The starting design was a 66-residue minibinder modelled with its first two helices lying against the target, a DUF4219 domain-containing protein.

Target sequence: MASKNYVQSSIPHFDGHHYNHWSMSMENFLKSKEYWIVVEAGVPKPVAGADDAQRAEIEKEKLKDLYAKNYLFQAIDRAILETIVNKSTAKTIWDSMKKKYQGNERARMMAIANKMRIHGENLKDVAIVENIL

Starting design: SKLRKKTRSKLKYFVKLARLSKDPKDIDDLLSFAQGAVLGSGIEDPEFEAMVQQIKDYLEKARAAQ

Predicted complex (target, then binder):
């Protein structure tokens, strides 16, 4: 079989810049390890009356969370990681990063589009930008 | 596919903004947005790579003009 591995093999590094590019690279990396679902959704809670198989499945998800968290610790600059208050799960780290940096990138994109609009560009481009990020 | 068309539209828009911009910092951000869109699509397409390269070329031109 010819190589089909287009998986990102190295951990994408976040130095504080270009959050949108980094977050997409990191999401793809975590998907390739099958850890993305616990980052996105968190570790499922057991339901009342869970049997042994159900509890074992939750423990597998907890282990995925630990691995995902370890990858995030390696990916994010130490100084940035230290600004995150709740590091208890991969999801809380990911959501904190999103809260801190996603708005900045959206604002930056809107600022660029507005500069072009002021120079006479069509306002329809602004509606497209609002749906890009 | 719908995803390919949507991604192409995003990239065309970023190329347009990069062409019109004079500010290398703005073009660098546009490059990052374009690279993120390609990665987010999961599509390997020479057309997408070419559009990203166009933004890189505009960035180099803007830096040279400083």
């Amino acid at each position: 079989m010819a190589s089909k591995n287009y998986v990102q093999s190295s951990i994408p590094h976040f130095d504080g810049h270009h959050y949108n590019h980094w977050s997409m690279s990191m999401e793809n990396f975590l998907k390739s390890k099958e850890y993305w679902i616990v980052v996105e959704a968190g570790v499922p809670k057991p339901v009342a009356g869970a049997d042994d198989a159900q509890r074992a499945e939750i423990e597998k998800e907890k282990l995925k969370d630990l691995y995902a968290k370890n990858y995030l610790f390696q990916a994010i600059d130490r100084a940035i990681l230290e600004t995150i208050v709740n590091k208890s799960t991969a999801k809380t780290i990911w959501d904190s990063m999103k809260k801190k940096y996603q708005g900045n990138e959206r604002a930056r994109m809107m600022a660029i589009a507005n500069k072009m609009r002021i120079h006479g560009e069509n306002l329809k481009d602004v509606a497209i930008v609002e749906n890009i990020l | 596919s719908k995803l390919r068309k949507k991604t192409r539209s995003k990239l065309k828009y970023f190329v347009k903004l990069a062409r019109l911009s004079k500010d290398p910092k703005d073009i660098d951000d546009l490059l990052s947005f374009a690279q993120g869109a390609v990665l987010g699509s999961g599509i390997e397409d020479p057309e997408f790579e070419a559009m990203v390269q166009q933004i890189k070329d505009y960035l180099e031109k803007a830096r040279a003009a400083q």

All structures and binding outcomes here were computed, not measured.

On binder helix 1, Tyr13, Phe14 and Leu17 covered a hydrophobic patch that included target Met109, Met116 and Ile132. Binder Asp23, Asp26 and Asp29 faced the target's positively charged Arg108 and Lys115, and helix 2 continued past target His18, His21 and Met24. Each variant was made from the best design so far, called the template.

## Variant 1: Ser32 and Leu39

The edits were serine 32 to leucine and leucine 39 to asparagine. Ser32 had rested against target His18, and Leu39 against target Met24 and Ser25. According to the structural model, the pair greatly decreased binding. No reliable complex emerged, and either crowding at 32 or lost hydrophobic packing at 39 could have been responsible.

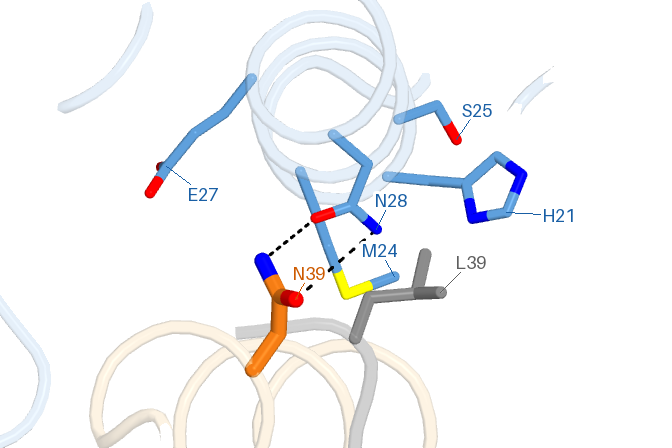
Leucine 39 to asparagine is shown with the old side chain gray, the new one orange and target residues, including Met24 and Ser25, blue. Each close-up shows one of several predicted models, with close polar atoms joined by dashes; the description keeps to bonds found in a majority of the models.

## Variant 2: Ser32

Following the edit of serine 32 to asparagine, beside target His18, predicted binding was reduced. Asn32 kept that contact and added hydrogen bonds to target Glu105 and the backbone of target His21. These bonds may not have repaid the cost of accommodating a larger polar group.

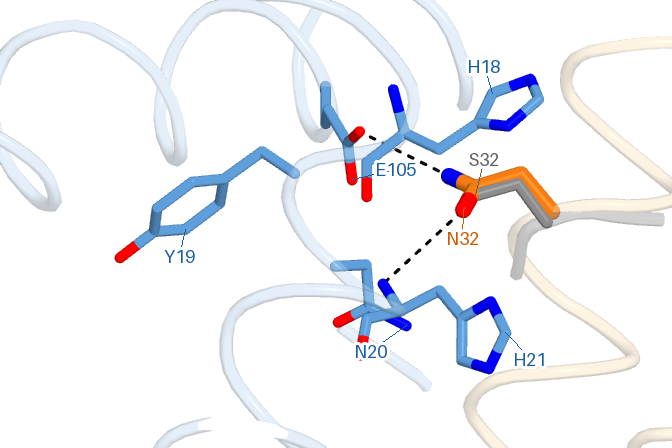
Serine 32 to asparagine is shown near target His18, His21 and Glu105.

## Variant 3: Phe33 and Gly36

Phenylalanine 33 to isoleucine was combined with glycine 36 to leucine. Phe33 had contacted target Glu105, Met109 and Leu133, while Gly36 grazed target Asn20, His21 and Met24. With both introduced, the computed verdict was severe impairment. The binder had no dependable placement, perhaps through losing the aromatic ring or adding bulk where helix 2 approached the target.

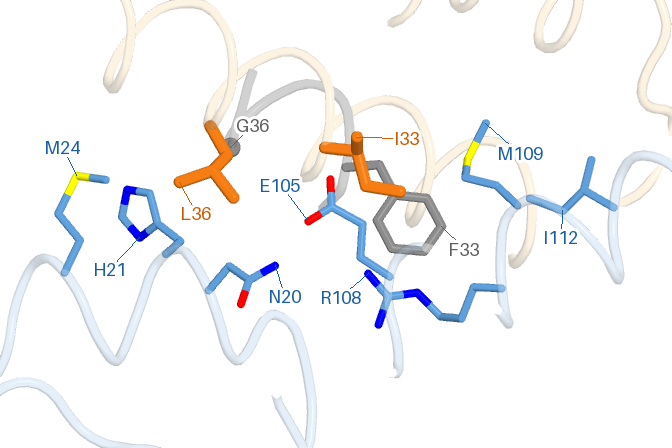
Phenylalanine 33 to isoleucine and glycine 36 to leucine appear with target Asn20, Met24 and Met109.

## Variant 4: Lys25

Lysine 25 to arginine altered a helix 2 residue that only brushed target Arg108. The resulting binder was predicted to be about as tight as the template. Arg25 made no consistent contact, suggesting a peripheral position.

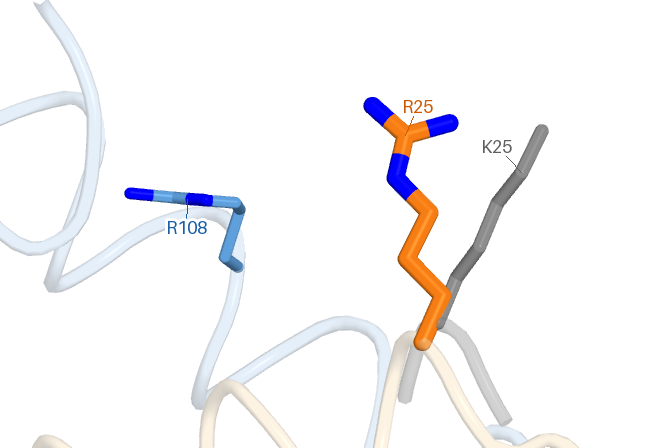
Lysine 25 to arginine is shown with target Arg108.

## Variant 5: Leu39

Leucine 39 to glycine removed the side chain lying against target Met24 and Ser25. Against the template, it lost heavily on predicted binding. No convincing arrangement remained, suggesting that leucine anchored this end of helix 2, although glycine may also have destabilized the helix.

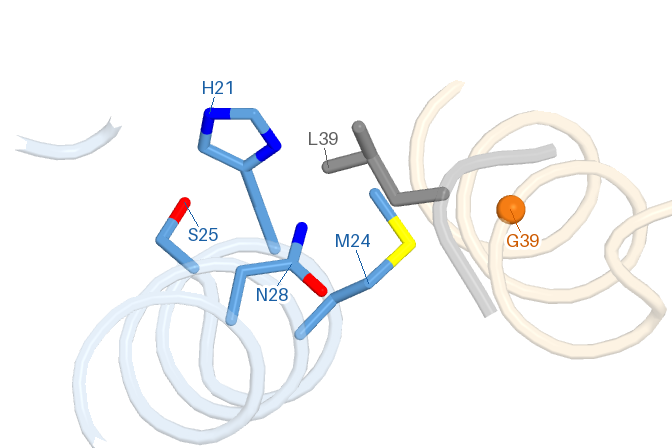
Leucine 39 to glycine appears beside target Met24 and Ser25.

## Variant 6: Ser32

Serine 32 to leucine, next to target His18, was now made alone. It sharply weakened the modelled interaction, leaving the binder's placement uncertain. This edit was therefore damaging without any change at 39, probably because the site suited a small polar residue.

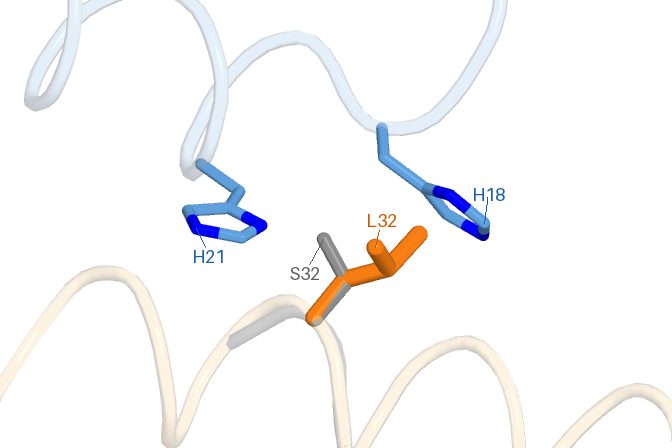
Serine 32 to leucine is overlaid on the template's pose near target His18 and His21.

## Variant 7: Ser32

Serine 32 to methionine offered target His18 a flexible, unbranched neighbour. According to the model, binding decreased greatly. Again no reliable complex formed, so flexibility apparently could not compensate for size.

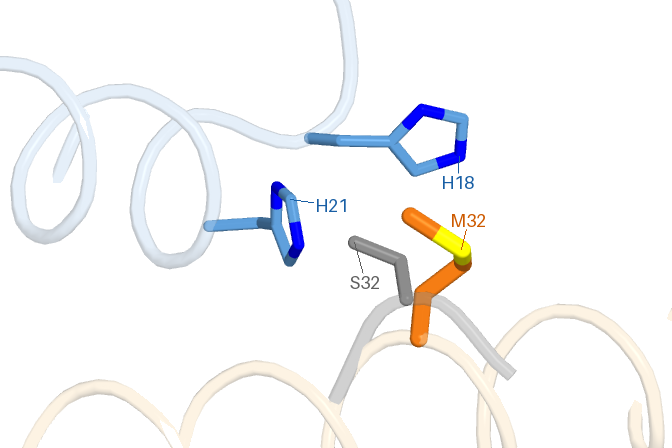
Serine 32 to methionine is shown near target His18 and His21.

## Variant 8: Gln35

Glutamine 35 to aspartate replaced a helix 2 residue that lay against target His21 and hydrogen-bonded to it. Following this edit, predicted binding was much reduced, with no well-defined complex. Aspartate may have been too short to cover the histidine, and it is also less favorable in helices.

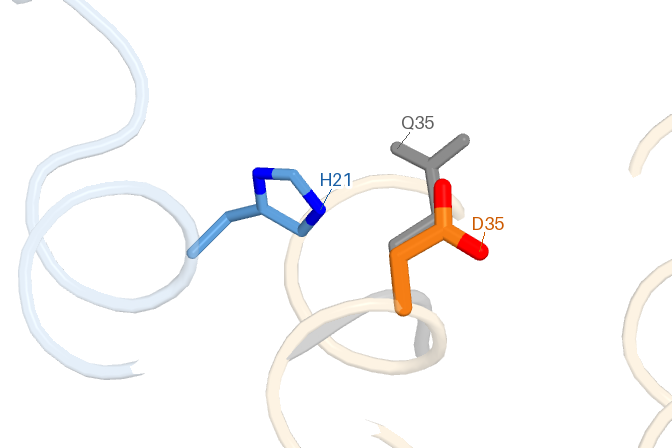
Glutamine 35 to aspartate appears with target His21.

## Variant 9: Asp29

Aspartate 29 to asparagine neutralized a helix 2 residue salt-bridged to target Arg108. The computed verdict was impairment. Asn29 still touched the arginine, but the bridge disappeared, as did that from binder Asp26 to the same residue. Since the shape hardly changed, charge was probably what mattered.

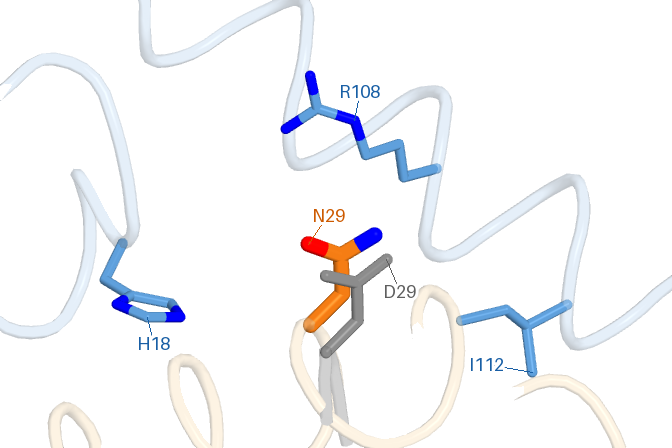
Aspartate 29 to asparagine is shown with target His18, Arg108 and Ile112.

## Variant 10: Leu20

Leucine 20 to glutamate changed a helix 1 residue resting against target Glu121. The resulting binder was predicted to be tighter and became the template. Glu20 only skimmed target Met116 and Ile118, so its contacts did not explain the gain.

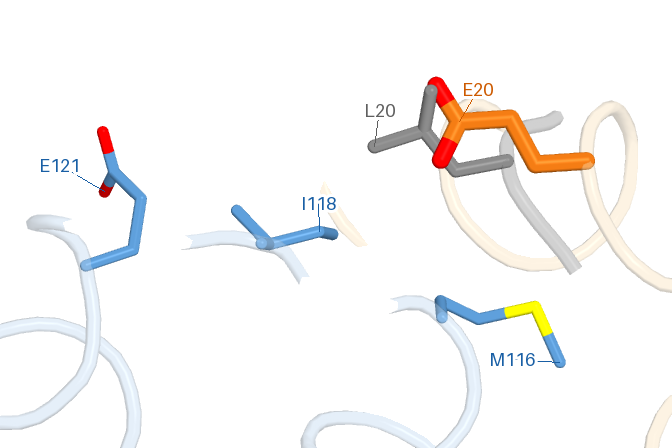
Leucine 20 to glutamate appears near target Met116, Ile118 and Glu121.

## Variant 11: Gln35 and Gly40

Glutamine 35 to serine shortened the partner of target His21, while glycine 40 to phenylalanine enlarged a residue just reaching target Met24. Against the template, the pair lost heavily on predicted binding. No trustworthy complex emerged, and lost contact at 35 could not be distinguished from possible crowding at 40.

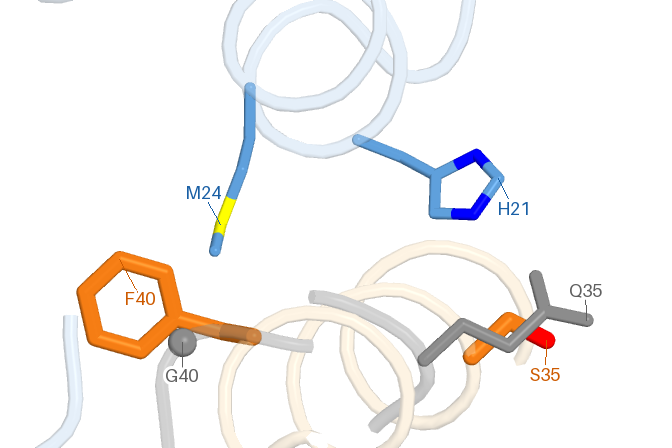
Glutamine 35 to serine and glycine 40 to phenylalanine are shown with target His21 and Met24.

## Variant 12: Asp26

Aspartate 26 to methionine replaced a helix 2 residue that formed salt bridges with target Arg108 and Lys115 and touched target Ile112. The edit greatly weakened the modelled interaction. The binder lacked a settled position, suggesting that hydrophobic bulk could not replace the charge pairing.

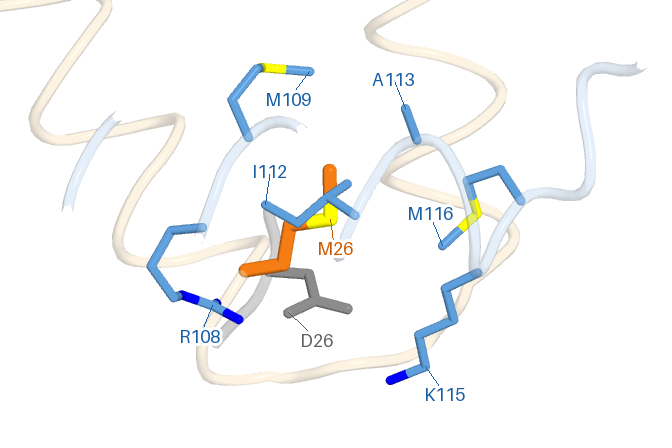
Aspartate 26 to methionine is overlaid on the template's pose near target Arg108, Ile112 and Lys115.

## Variant 13: Lys16 and Phe33

Lysine 16 to arginine accompanied phenylalanine 33 to tryptophan. In this template, Lys16 only grazed target Ile118, while Phe33 lay against target Glu105, Met109 and Leu133. According to the model, binding increased, and both edits were carried forward.

Arg16 formed a salt bridge with target Asp125. Trp33 spread across target Asn20, Glu105, Arg108, Met109 and Ile112 and hydrogen-bonded to Glu105, although binder Gln35 lost its hydrogen bond to target His21. Tryptophan's broad ring and NH donor plausibly suited this partly polar surface, but the comparison could not apportion credit between the edits.

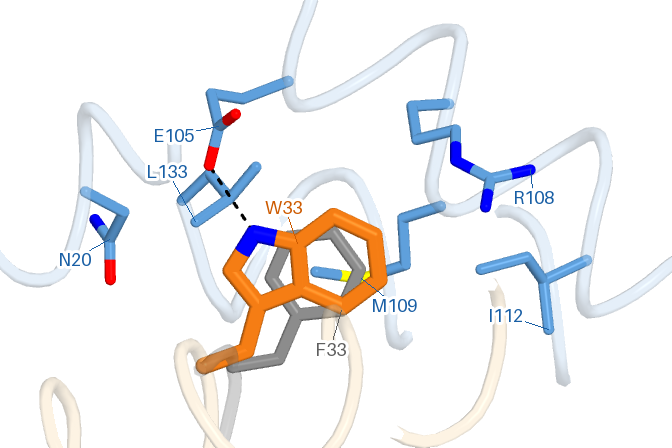
Phenylalanine 33 to tryptophan appears among target Asn20, Glu105, Arg108, Met109 and Ile112.

## Variant 14: Lys6 and Lys25

The edits were lysine 6 to glutamine and lysine 25 to arginine, at residues lightly touching target Asn131 and Arg108, respectively. Following them, predicted binding was essentially unaltered, and neither was kept. Gln6 had no lasting contact and Arg25 only brushed the same arginine, consistent with positions at the rim.

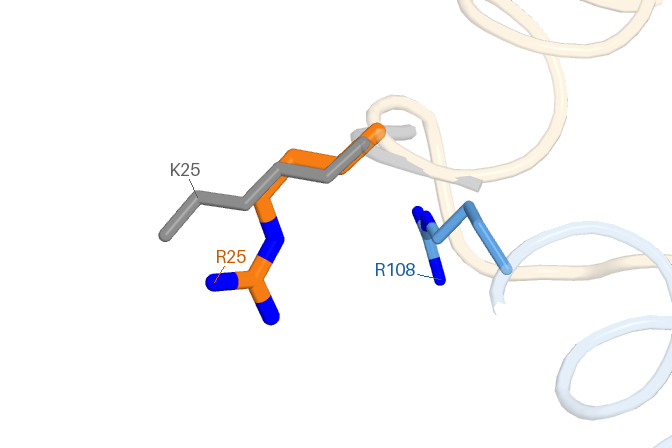
Lysine 25 to arginine is shown beside target Arg108.

## Variant 15: Phe14

Phenylalanine 14 to arginine replaced the helix 1 ring covering target Met109 and Ile132. Once it was introduced, the computed verdict was severe impairment. No reliable complex remained, probably because a charged group was poorly suited to this hydrophobic patch.

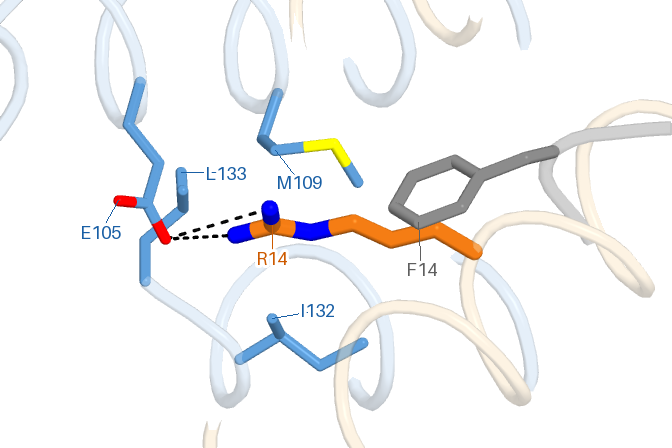
Phenylalanine 14 to arginine appears near target Met109 and Ile132.

## Variant 16: Lys10

Lysine 10 to aspartate reversed the charge of a helix 1 residue touching target Ile132. This binder was predicted to be tighter and became the template. Asp10 kept that contact, while binder Lys6 now settled against target Asn131 and hydrogen-bonded to its backbone. The aspartate may have helped orient Lys6, one helical turn away.

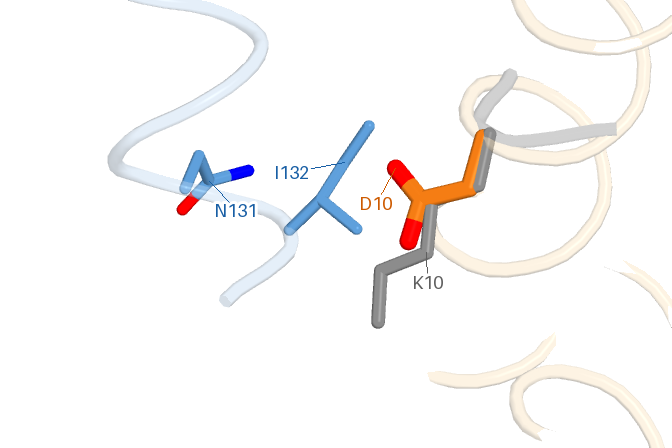
Lysine 10 to aspartate is shown with target Asn131 and Ile132.

## Variant 17: Tyr13

Tyrosine 13 to phenylalanine removed the hydroxyl bonded to target Asp125 from a ring that also touched target Ile128 and Ile132. The variant roughly tied with the template on predicted binding and was not kept. Phe13 retained the packing and reached target Val129, while binder Arg16 gained a salt bridge to target Asp125. The hydroxyl thus appeared dispensable.

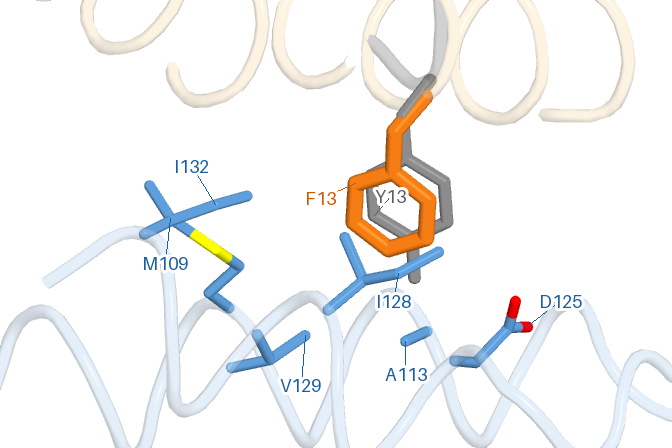
Tyrosine 13 to phenylalanine appears with target Asp125, Ile128, Val129 and Ile132.

## Variant 18: Trp33

Tryptophan 33 to phenylalanine restored the original residue at the site around target Glu105 and Met109. The reversion greatly weakened the predicted interaction. Phe33 still touched both residues and target Arg108, but lost target Asn20, Ile112 and the hydrogen bond to Glu105. This isolated the value of tryptophan in the template, probably owed to its wider coverage and ring NH.

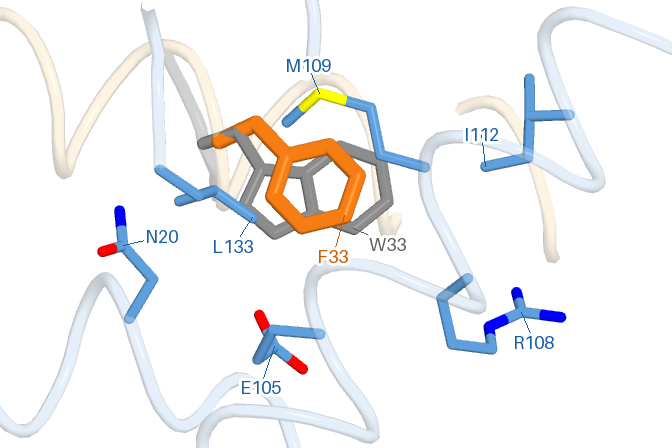
Tryptophan 33 to phenylalanine is shown among target Asn20, Glu105, Met109 and Ile112.

## Variant 19: Arg16 and Gly36

Arginine 16 to lysine was paired with glycine 36 to serine. In this template, Arg16 touched target Ile118 and salt-bridged to target Glu121, while Gly36 skimmed target Asn20, His21 and Met24. According to the model, binding decreased. Lys16 held no persistent contact, whereas Ser36 hydrogen-bonded to target Asn20 and lay against target His21. The lost bridge, crowding at 36, or both may have outweighed the new contacts.

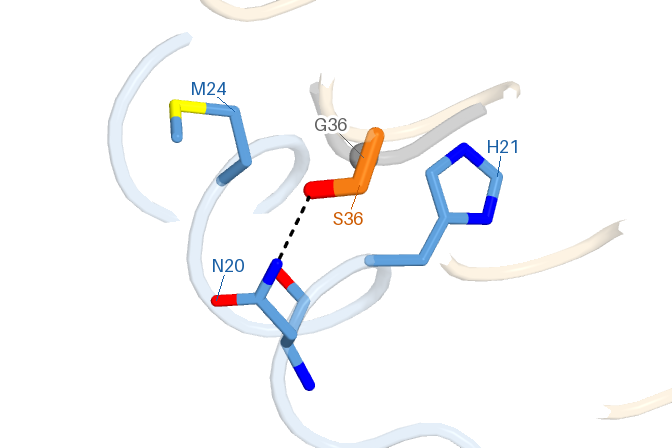
Glycine 36 to serine appears beside target Asn20, His21 and Met24.

## The final design

Variant 16 was the best overall, carrying leucine 20 to glutamate, lysine 16 to arginine, phenylalanine 33 to tryptophan and lysine 10 to aspartate. Its predicted binding was far better than that of the starting design, although the interface was modelled with only moderate confidence.

Final sequence: SKLRKKTRSDLKYFVRLARESKDPKDIDDLLSWAQGAVLGSGIEDPEFEAMVQQIKDYLEKARAAQ

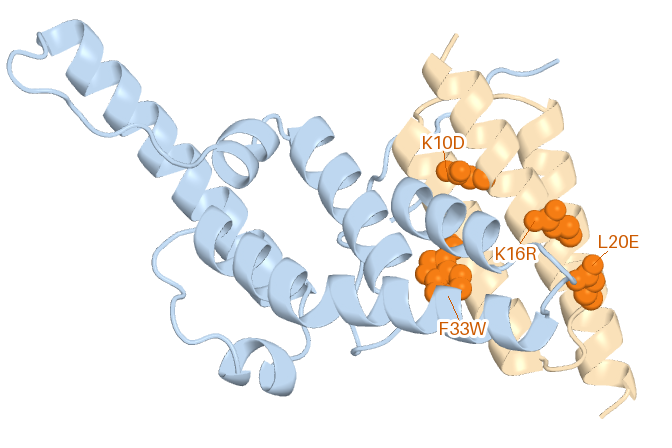
The final complex shows the target in pale blue and the binder in pale orange, with side chains that differ from the start as orange spheres.

On binder helix 1, the predictions favored hydrophobic cover for the target patch around Met109 and Ile132, with phenylalanine rather than arginine at 14 and either tyrosine or phenylalanine at 13. Acidic residues helped at 10 and 20, for less certain reasons. Arginine at 16 could reach target carboxylates, but was never tested alone.

On helix 2, the predictions favored tryptophan at 33, negative charges at 26 and 29 facing the target's Arg108 and Lys115 patch, glutamine at 35 against target His21, and leucine at 39 against target Met24 and Ser25. They disfavored neutralizing those aspartates, shortening the side chains at 35 or 39, and enlarging Ser32, even when that added hydrogen bonds. Glycine remained the safer choice at 36 and 40, although replacements there were tried only alongside other edits.